# Shaping a minibinder for a Nocardioides response regulator

The target is a response regulator transcription factor from Nocardioides.

Target sequence: MTSPVSTVAVVSPLDVVSAGLTAMLSHHPDRVAVVELSTGADAHDPDVILYDAVGLHQGDGADLEFYVNSTVSAVLVVSQDLRPDLAARALARGADGFFSLGVDDDELLSAVLSATPVGVGVAATSGAVGSTDAEAVGHRLGHDVGLTPREVDVLSLITQGLSNQEIAERSYLSINSVKTYIRSAYRRIGVSSRSQAVVWCLQHGFSSDRSA

Starting binder sequence: GYTFRYYPPGESEPIEGLTLEELEALVADLPDDTTLTIEAVLGGNPYFFLFKRRNYDTFVEAWAEFLAELERLQ

The two are predicted to dock like this:
């Protein structure tokens, strides 16, 4: 698959918001594909999650925390109004951005494409593995598939059950950096969700027991 | 500390390293329907914002509310 089509999921308790955003994005099928969030063996983290801020306003935000902590998706919170208080709450919970629903089709597309993780394609070591930054030769864990020491560290913590935020705190990294490492690791090991990664790691010598 | 990066419509290069006052000066007089694409760098982490000029009276006040709430949540 060489098509750079960004996958986007829309999360809103308001059907009109979900339908409207989906319709606008569907005008650009060569650039974006709207997908439903899924669980289980066939789960696949979308590139971008558009999360309606009404969930923070009317709910407790637990589903926002789940998307931030359990997926590698970029999470953009959307609102009808510019609500600085909701924007602050969104960012405090680890969202990657905040935007107004007053945008047109092209602006919505631009927001999604700008949020689509691009560091994966540029700094990704898949095509240039072992060429620039000589990673310290670690142990054999993950070495045969080309995982860097940092990627091994984040996969190990994932296997132990840590959330993205807990990994960030433990590793002294931003959550955005953690997601970037996780995306790179997923690509190297051929998985597309956290649960798939845990299964792969347990099959390849990673431990679910505490290591710190 | 925080700084801003602003992406003017139709321009190839963003304007980086902006203070809040510099950003307000650049955007205050833009037409209401202008879309503002801004990245705020907070503690070294970039955060993406996209909204219409009409969504606020002044960006300075909106940002002050944002920071006050962010501080309260710490």
């Amino acid at each position: 698959m060489t098509s750079p089509v960004s996958t986007v999921a829309v999360v809103s308790p308001l059907d009109v918001v979900s339908a409207g955003l989906t319709a606008m994005l569907s005008h650009h099928p060569d650039r974006v594909a709207v997908v439903e969030l899924s669980t289980g063996a066939d789960a696949h983290d979308p590139d971008v999650i558009l999360y309606d801020a009404v969930g923070l306003h009317q709910g407790d935000g637990a589903d926002l925390e789940f998307y931030v902590n359990s997926t590698v998706s970029a999470v953009l919170v959307v609102s009808q109004d510019l609500r600085p208080d909701l924007a602050a709450r969104a960012l405090a919970r680890g969202a990657d951005g905040f935007f107004s629903l007053g945008v047109d089709d092209d602006e919505l597309l631009s927001a999604v494409l700008s949020a689509t993780p691009v560091g994966v394609g540029v700094a990704a070591t898949s095509g240039a593995v072992g060429s620039t930054d000589a990673e310290a030769v670690g142990h054999r864990l993950g070495h045969d598939v080309g995982l860097t020491p940092r990627e091994v560290d984040v996969l190990s913590l994932i296997t132990q059950g840590l959330s993205n935020q807990e990994i960030a705190e433990r590793s002294y990294l931003s959550i955005n950096s953690v997601k970037t490492y996780i995306r790179s690791a997923y690509r190297r090991i051929g998985v597309s969700s956290r649960s798939q990664a845990v299964v792969w790691c347990l099959q390849h010598g990673f431990s679910s027991d505490r290591s710190a | 500390g925080y700084t801003f990066r602003y992406y003017p419509p139709g321009e190839s290069e963003p304007i980086e390293g902006l203070t809040l006052e510099e950003l307000e000066a650049l955007v205050a007089d833009l037409p209401d329907d202008t879309t503002l694409t801004i990245e705020a760098v907070l503690g070294g982490n970039p955060y993406f914002f996209l909204f219409k000029r009409r969504n606020y009276d002044t960006f300075v006040e909106a940002w002050a509310e944002f920071l006050a709430e962010l501080e309260r949540l710490q």

Every structure and outcome described here is a computational prediction, and none has been measured.

## The binder's fourth strand and second helix

What happens with F49I/F66R? In the starting design, which is the first template, Phe49 on the fourth strand lies against the target's Leu91 and Phe98, while Phe66 on the second helix meets its Ala87, Ala88 and Leu91. The variant comes out behind in the prediction and cannot be placed reliably on the target. A charged arginine probably suits this nonpolar patch poorly, though the trial cannot separate the two changes.

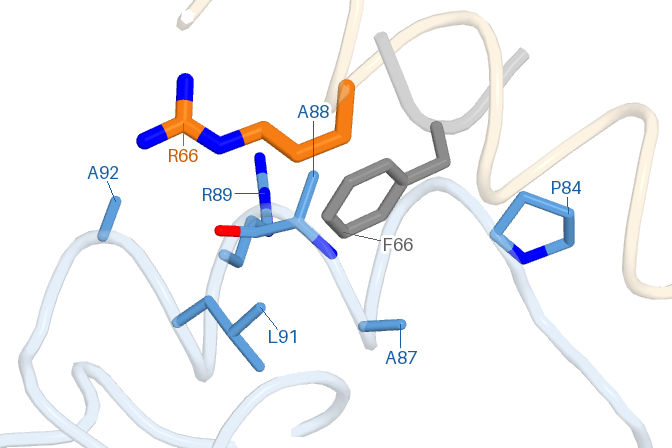
F66R laid onto the earlier design's pose, with the old side chain gray, the new one orange and target residues, including Ala87, Ala88 and Leu91, blue. Each close-up shows one of several predicted models, with close polar atoms joined by dashes; the text follows the consensus of the predictions, so the two can differ.

How does N45T fare? Asn45, on the binder's fourth strand, forms a hydrogen bond with the target's Ser174. The prediction puts the variant about level with the template, so asparagine stays. Threonine only grazes the target's Ser174 and Asn176, which suggests that the hydrogen bond contributes little here.

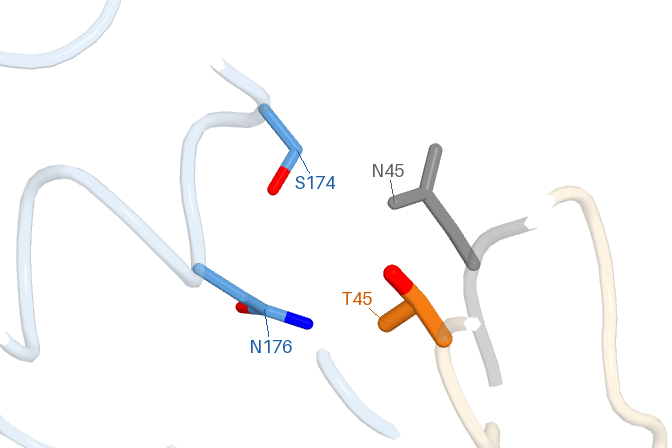
N45T beside the target's Ser174 and Asn176.

What does E69I do to the second helix's contacts? The binder's Glu69 rests against the target's Asp85 and Ala88 and forms a salt bridge with its Arg89. Isoleucine comes out behind, with no dependable binding position. Losing the charge pairing is a plausible reason, as is placing a beta-branched side chain in a helix.

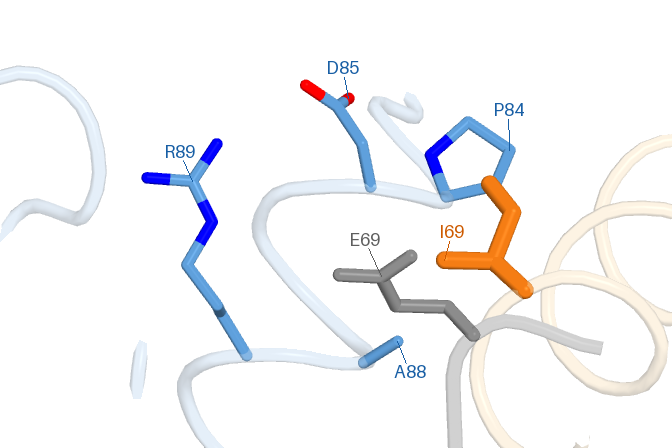
E69I with the target's Asp85, Ala88 and Arg89.

What if F66Y adds a hydroxyl to the ring? The binder's Phe66 covers the target's Ala87, Ala88 and Leu91. This variant falls behind in the prediction, and its placement is uncertain. Those target side chains offer a hydroxyl no hydrogen-bond partner, so burying it is probably costly.

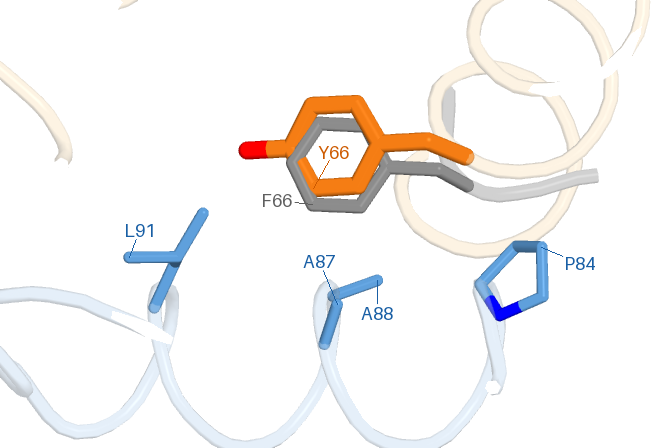
F66Y near the target's Pro84, Ala87, Ala88 and Leu91.

## The fourth strand, the adjoining loop and the helix beyond

How do the paired changes P46V/N55E compare? Pro46 on the binder's fourth strand brushes the target's Asn176, and Asn55 in the following loop leans on the target's Leu82. The pair comes out ahead in the prediction and becomes the template. Val46 makes only slight contact with the target's Asp96 and Asn176, while Glu55 stays against Leu82 and adds a hydrogen bond to the target's Ser100.

Helix contacts shift too. The binder's Thr58 now meets the target's Leu82 and Pro84, and its Glu61 also meets Pro84, while its Tyr56, Phe66 and Glu69 part from the target's Leu82, Ala87 and Asp85, respectively. The new hydrogen bond may help, and so may removing proline from a strand, but neither change is tested alone.

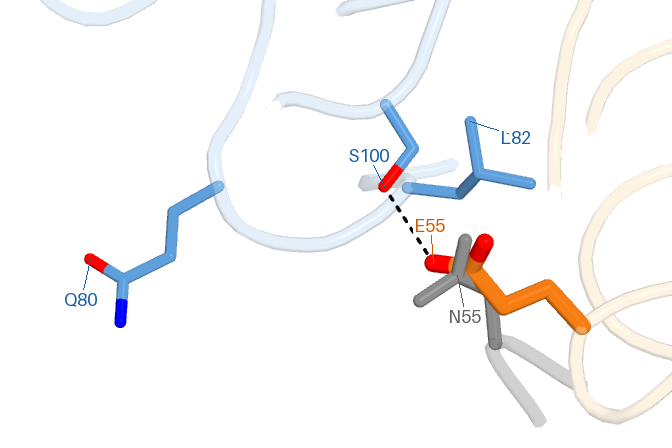
N55E with the target's Gln80, Leu82 and Ser100.

What follows from Y47Q/A62Y? Tyr47 on the binder's fourth strand skims the target's Leu91, Ala95 and Asp96, and Ala62 on the second helix sits against the target's Pro84. The variant lands far behind the template. Gln47 keeps the same faint contacts, while Tyr62 reaches the target's Pro84, Ala87 and Phe98, so broader contact is not automatically better. The large ring may crowd the helix, the lost ring at 47 may matter, or both.

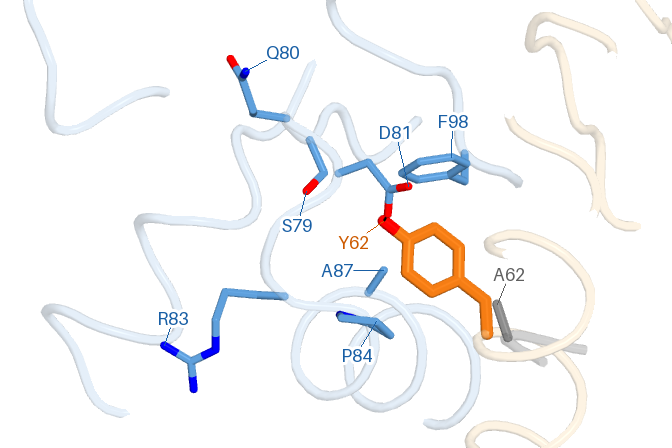
A62Y among target residues including Pro84, Ala87 and Phe98.

What is the effect of F59D? Phe59, on the binder's second helix, has only a glancing contact with the target's Leu82. Aspartate comes out far behind in the prediction, with no reliable placement on the target. So light a contact does not explain the result. The ring may instead support the binder's own fold, a role a short, charged side chain would fill poorly.

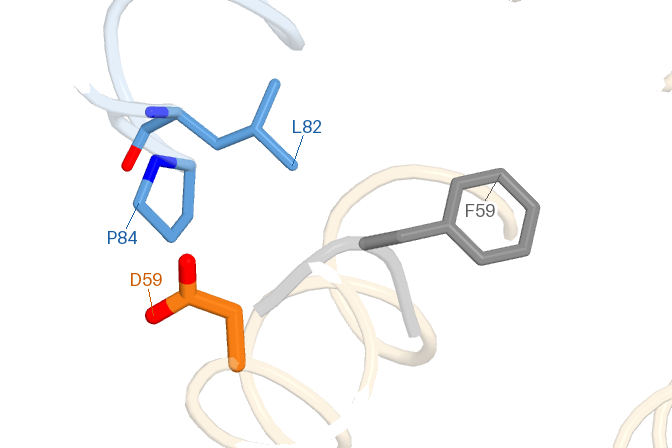
F59D laid onto the earlier design's pose, near the target's Leu82 and Pro84.

## The strands facing the target's Ala111

Does the branching of the side chain matter in L50I? Leu50 on the binder's fourth strand forms backbone hydrogen bonds with the target's Phe98 and Ser100, and its side chain meets the target's Val103 and Ala111. The change comes out behind. Ile50 preserves the backbone pairing and the Ala111 contact but loses Val103. Leucine branches farther from the backbone, which seems to fit this nonpolar surface better.

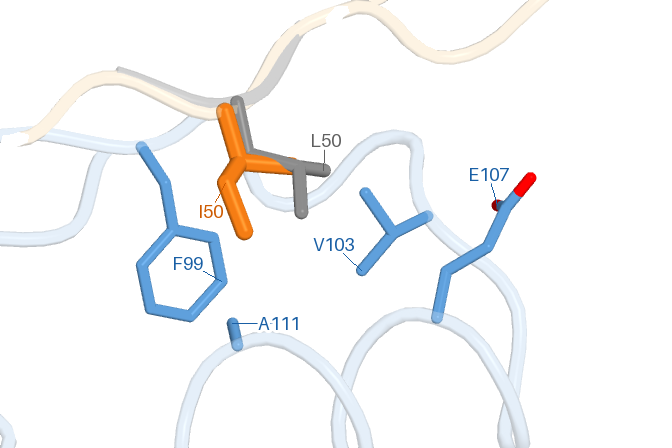
L50I with the target's Phe99, Val103, Glu107 and Ala111.

What about T37N, on the binder's third strand? Thr37 has no consistent contact with the target. Asparagine comes out ahead in the prediction and is carried into the template. It only brushes the target's Ala111 and Ser114, but other contacts change: the binder's Asn45 settles against the target's Asn176, and the binder's Phe48 trades the target's Ala111 for its Asp96 and Phe99. The benefit may be indirect, arising from how the neighboring strand sits.

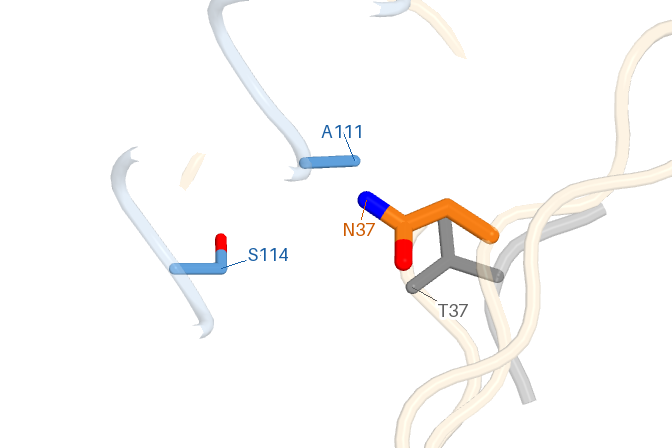
T37N near the target's Ala111 and Ser114.

## The aromatic side chains and their neighbors

How does the second helix take F66D? In the current template, the binder's Phe66 lies across the target's Ala88, Leu91 and Ala92. The prediction puts aspartate far behind. Asp66 still touches Leu91 and is modelled with a hydrogen bond to the backbone of Ala88, but it loses Ala92. That bond probably cannot repay the cost of replacing a broad hydrophobic ring with a charge.

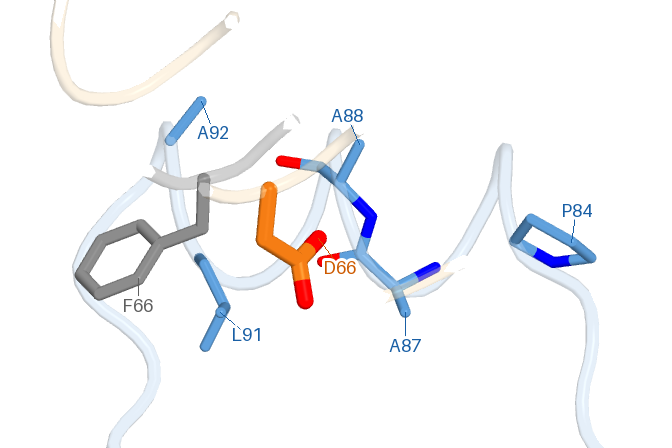
F66D with target residues including Ala88, Leu91 and Ala92.

Where does F48P/F66Y leave the design? Phe48 on the binder's fourth strand touches the target's Leu76, Asp96, Phe99 and Ala115, and pairs through its backbone with the target's Asp96 and Phe98. The binder's Phe66 meets the target's Ala88, Leu91 and Ala92. Together the changes come out far behind. Tyr66 keeps those neighbors, whereas Pro48 touches the target's Gly97 and Phe99 and retains backbone pairing only with Phe98. Proline has no amide hydrogen to donate and probably disrupts the strand pairing, though F66Y, unfavorable alone on an earlier template, may share the blame.

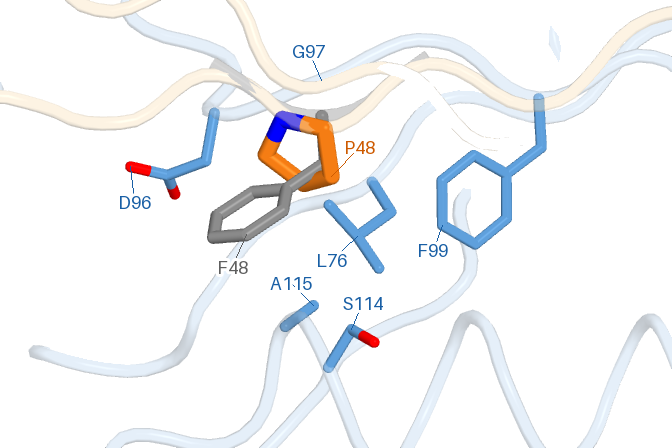
F48P among target residues including Leu76, Asp96, Gly97 and Phe99.

What comes of Y47S/T58M? On the binder's fourth strand, Tyr47 now rests against the target's Asn176, and on its second helix Thr58 meets the target's Leu82 and Pro84. This variant finishes far behind in the prediction. Ser47 scarcely reaches the target's Asp96, and Met58 keeps only Leu82. The binder's Leu50 gains contact with the target's Glu107, but its Asn45 loses Asn176, and its Phe48 no longer lies against the target's Asp96 and Phe99. From this trial alone, either change could be responsible.

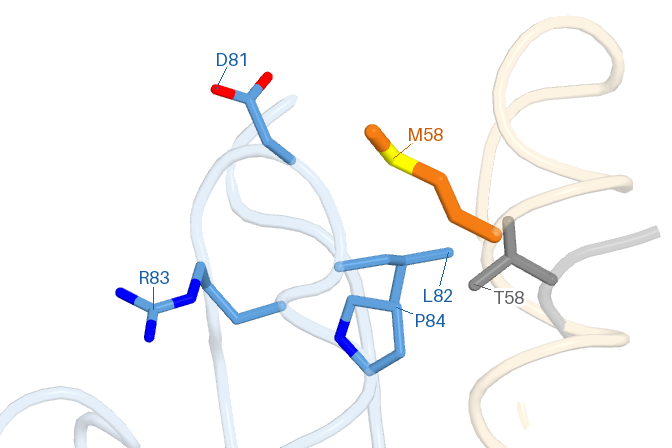
T58M with the target's Asp81, Leu82, Arg83 and Pro84.

And Y47S on its own? The binder's Tyr47 again starts against the target's Asn176. Serine comes out far behind, so the methionine is not needed for a large setback. Ser47 just grazes the target's Leu91 and Asp96. The binder's Leu50 again gains the target's Glu107, while its Asn45 loses the target's Ser174 and Asn176, and its Phe48 loses the target's Phe99. The tyrosine ring may steady this stretch of strand, which would also fit the result with Y47Q/A62Y.

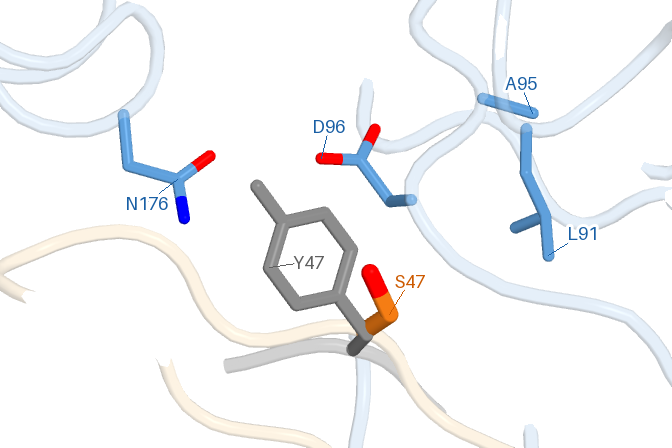
Y47S with the target's Leu91, Ala95, Asp96 and Asn176.

How does T58Q compare? Thr58, early in the binder's second helix, contacts the target's Leu82 and Pro84. Glutamine comes out ahead in the prediction and joins the template. It keeps the same partners, while the binder's Val46 gains a backbone hydrogen bond to the target's Asn176 and its Tyr47 settles against the target's Leu91. Glutamine generally suits a helix better than threonine does and may improve the overall seating, but the local contacts do not settle the reason.

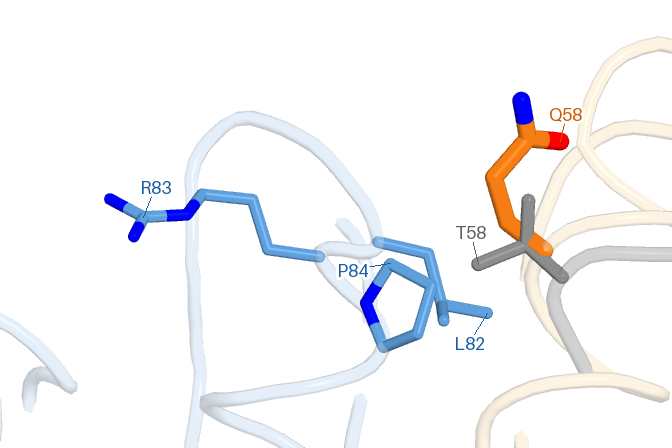
T58Q beside the target's Leu82, Arg83 and Pro84.

What does V46L/E65G bring? The binder's Val46, on the fourth strand, has that backbone hydrogen bond to the target's Asn176, and its Glu65, on the second helix, leans on the target's Pro84. The variant comes out roughly even, and the template stays as it is. Leu46 only skims the target's Asp96, and Gly65 hardly meets the target's Ala88. The lost contacts may be dispensable, although opposing effects of the two changes could also cancel.

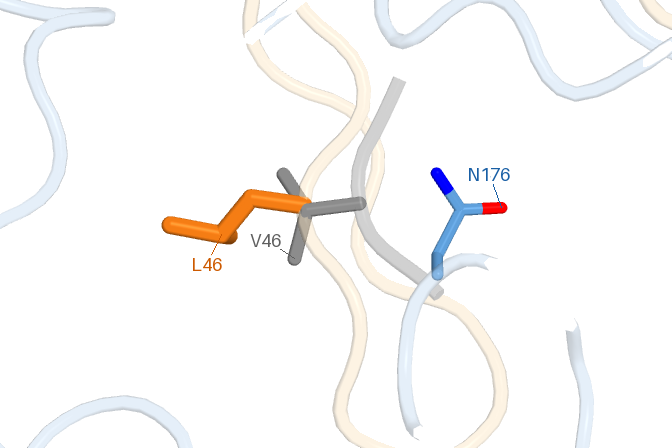
V46L near the target's Asn176.

What happens when F48V puts valine in the fourth strand? The binder's Phe48 now touches the target's Leu76, Asp96 and Ala115, with backbone hydrogen bonds to the target's Asp96 and Phe98. Valine comes out behind in the prediction. The backbone pairing survives, but the side chain meets only the target's Phe99. The binder also loses the Val46 hydrogen bond to the target's Asn176, the Tyr47 contact with the target's Leu91 and the Lys52 salt bridge to the target's Glu107. Strand pairing alone seems insufficient without a large ring to fill this space.

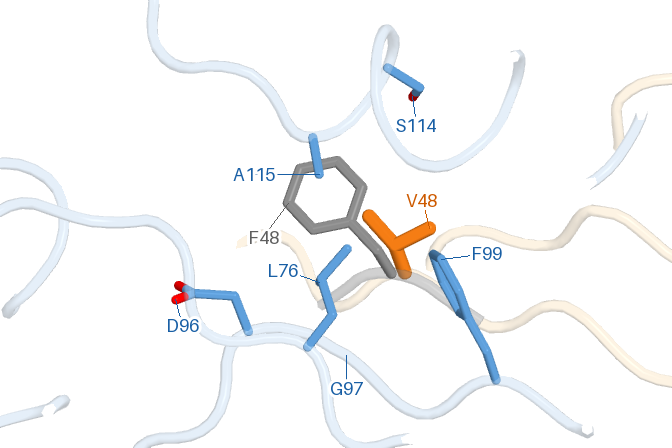
F48V among target residues including Leu76, Asp96, Phe99 and Ala115.

## The whole interface

The best design carries T37N/P46V/N55E/T58Q and comes out far ahead of the start in the prediction, with a confidently modelled interface.

Final binder sequence: GYTFRYYPPGESEPIEGLTLEELEALVADLPDDTTLNIEAVLGGNVYFFLFKRREYDQFVEAWAEFLAELERLQ

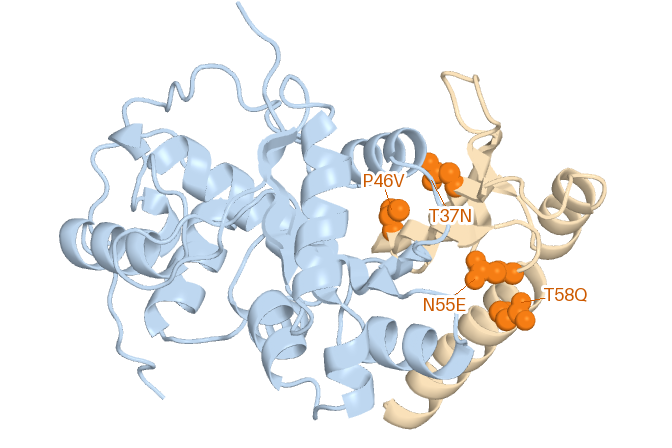
The whole final complex, with the target pale blue, the binder pale orange and side chains that differ from the start as orange spheres.

What does this target want from a binder? The predictions favor a strand whose positions 48 and 50 pair with the backbone of the target's Asp96, Phe98 and Ser100. Along that strand they prefer tyrosine at 47, phenylalanine at 48 and leucine at 50, with the binder's Phe49 also lying against the target's Leu91 and Phe98. On the helix, they favor phenylalanine at 66 over the target's Ala88, Leu91 and Ala92, along with keeping the binder's Phe59 and Glu69.

Polar side chains surround this center. The favored binder has Asn37, Glu55 bonding to the target's Ser100, and Gln58 beside the target's Leu82 and Pro84, while its Thr35 and Lys52, never varied, engage the target's Glu107. Binder positions 45, 46 and 65 appear more tolerant. The predictions argue against a charge or hydroxyl at 66, aspartate at 59, small side chains at 47 or 48, isoleucine at 50 or 69 and, less certainly, proline at 48 or a bulky ring at 62.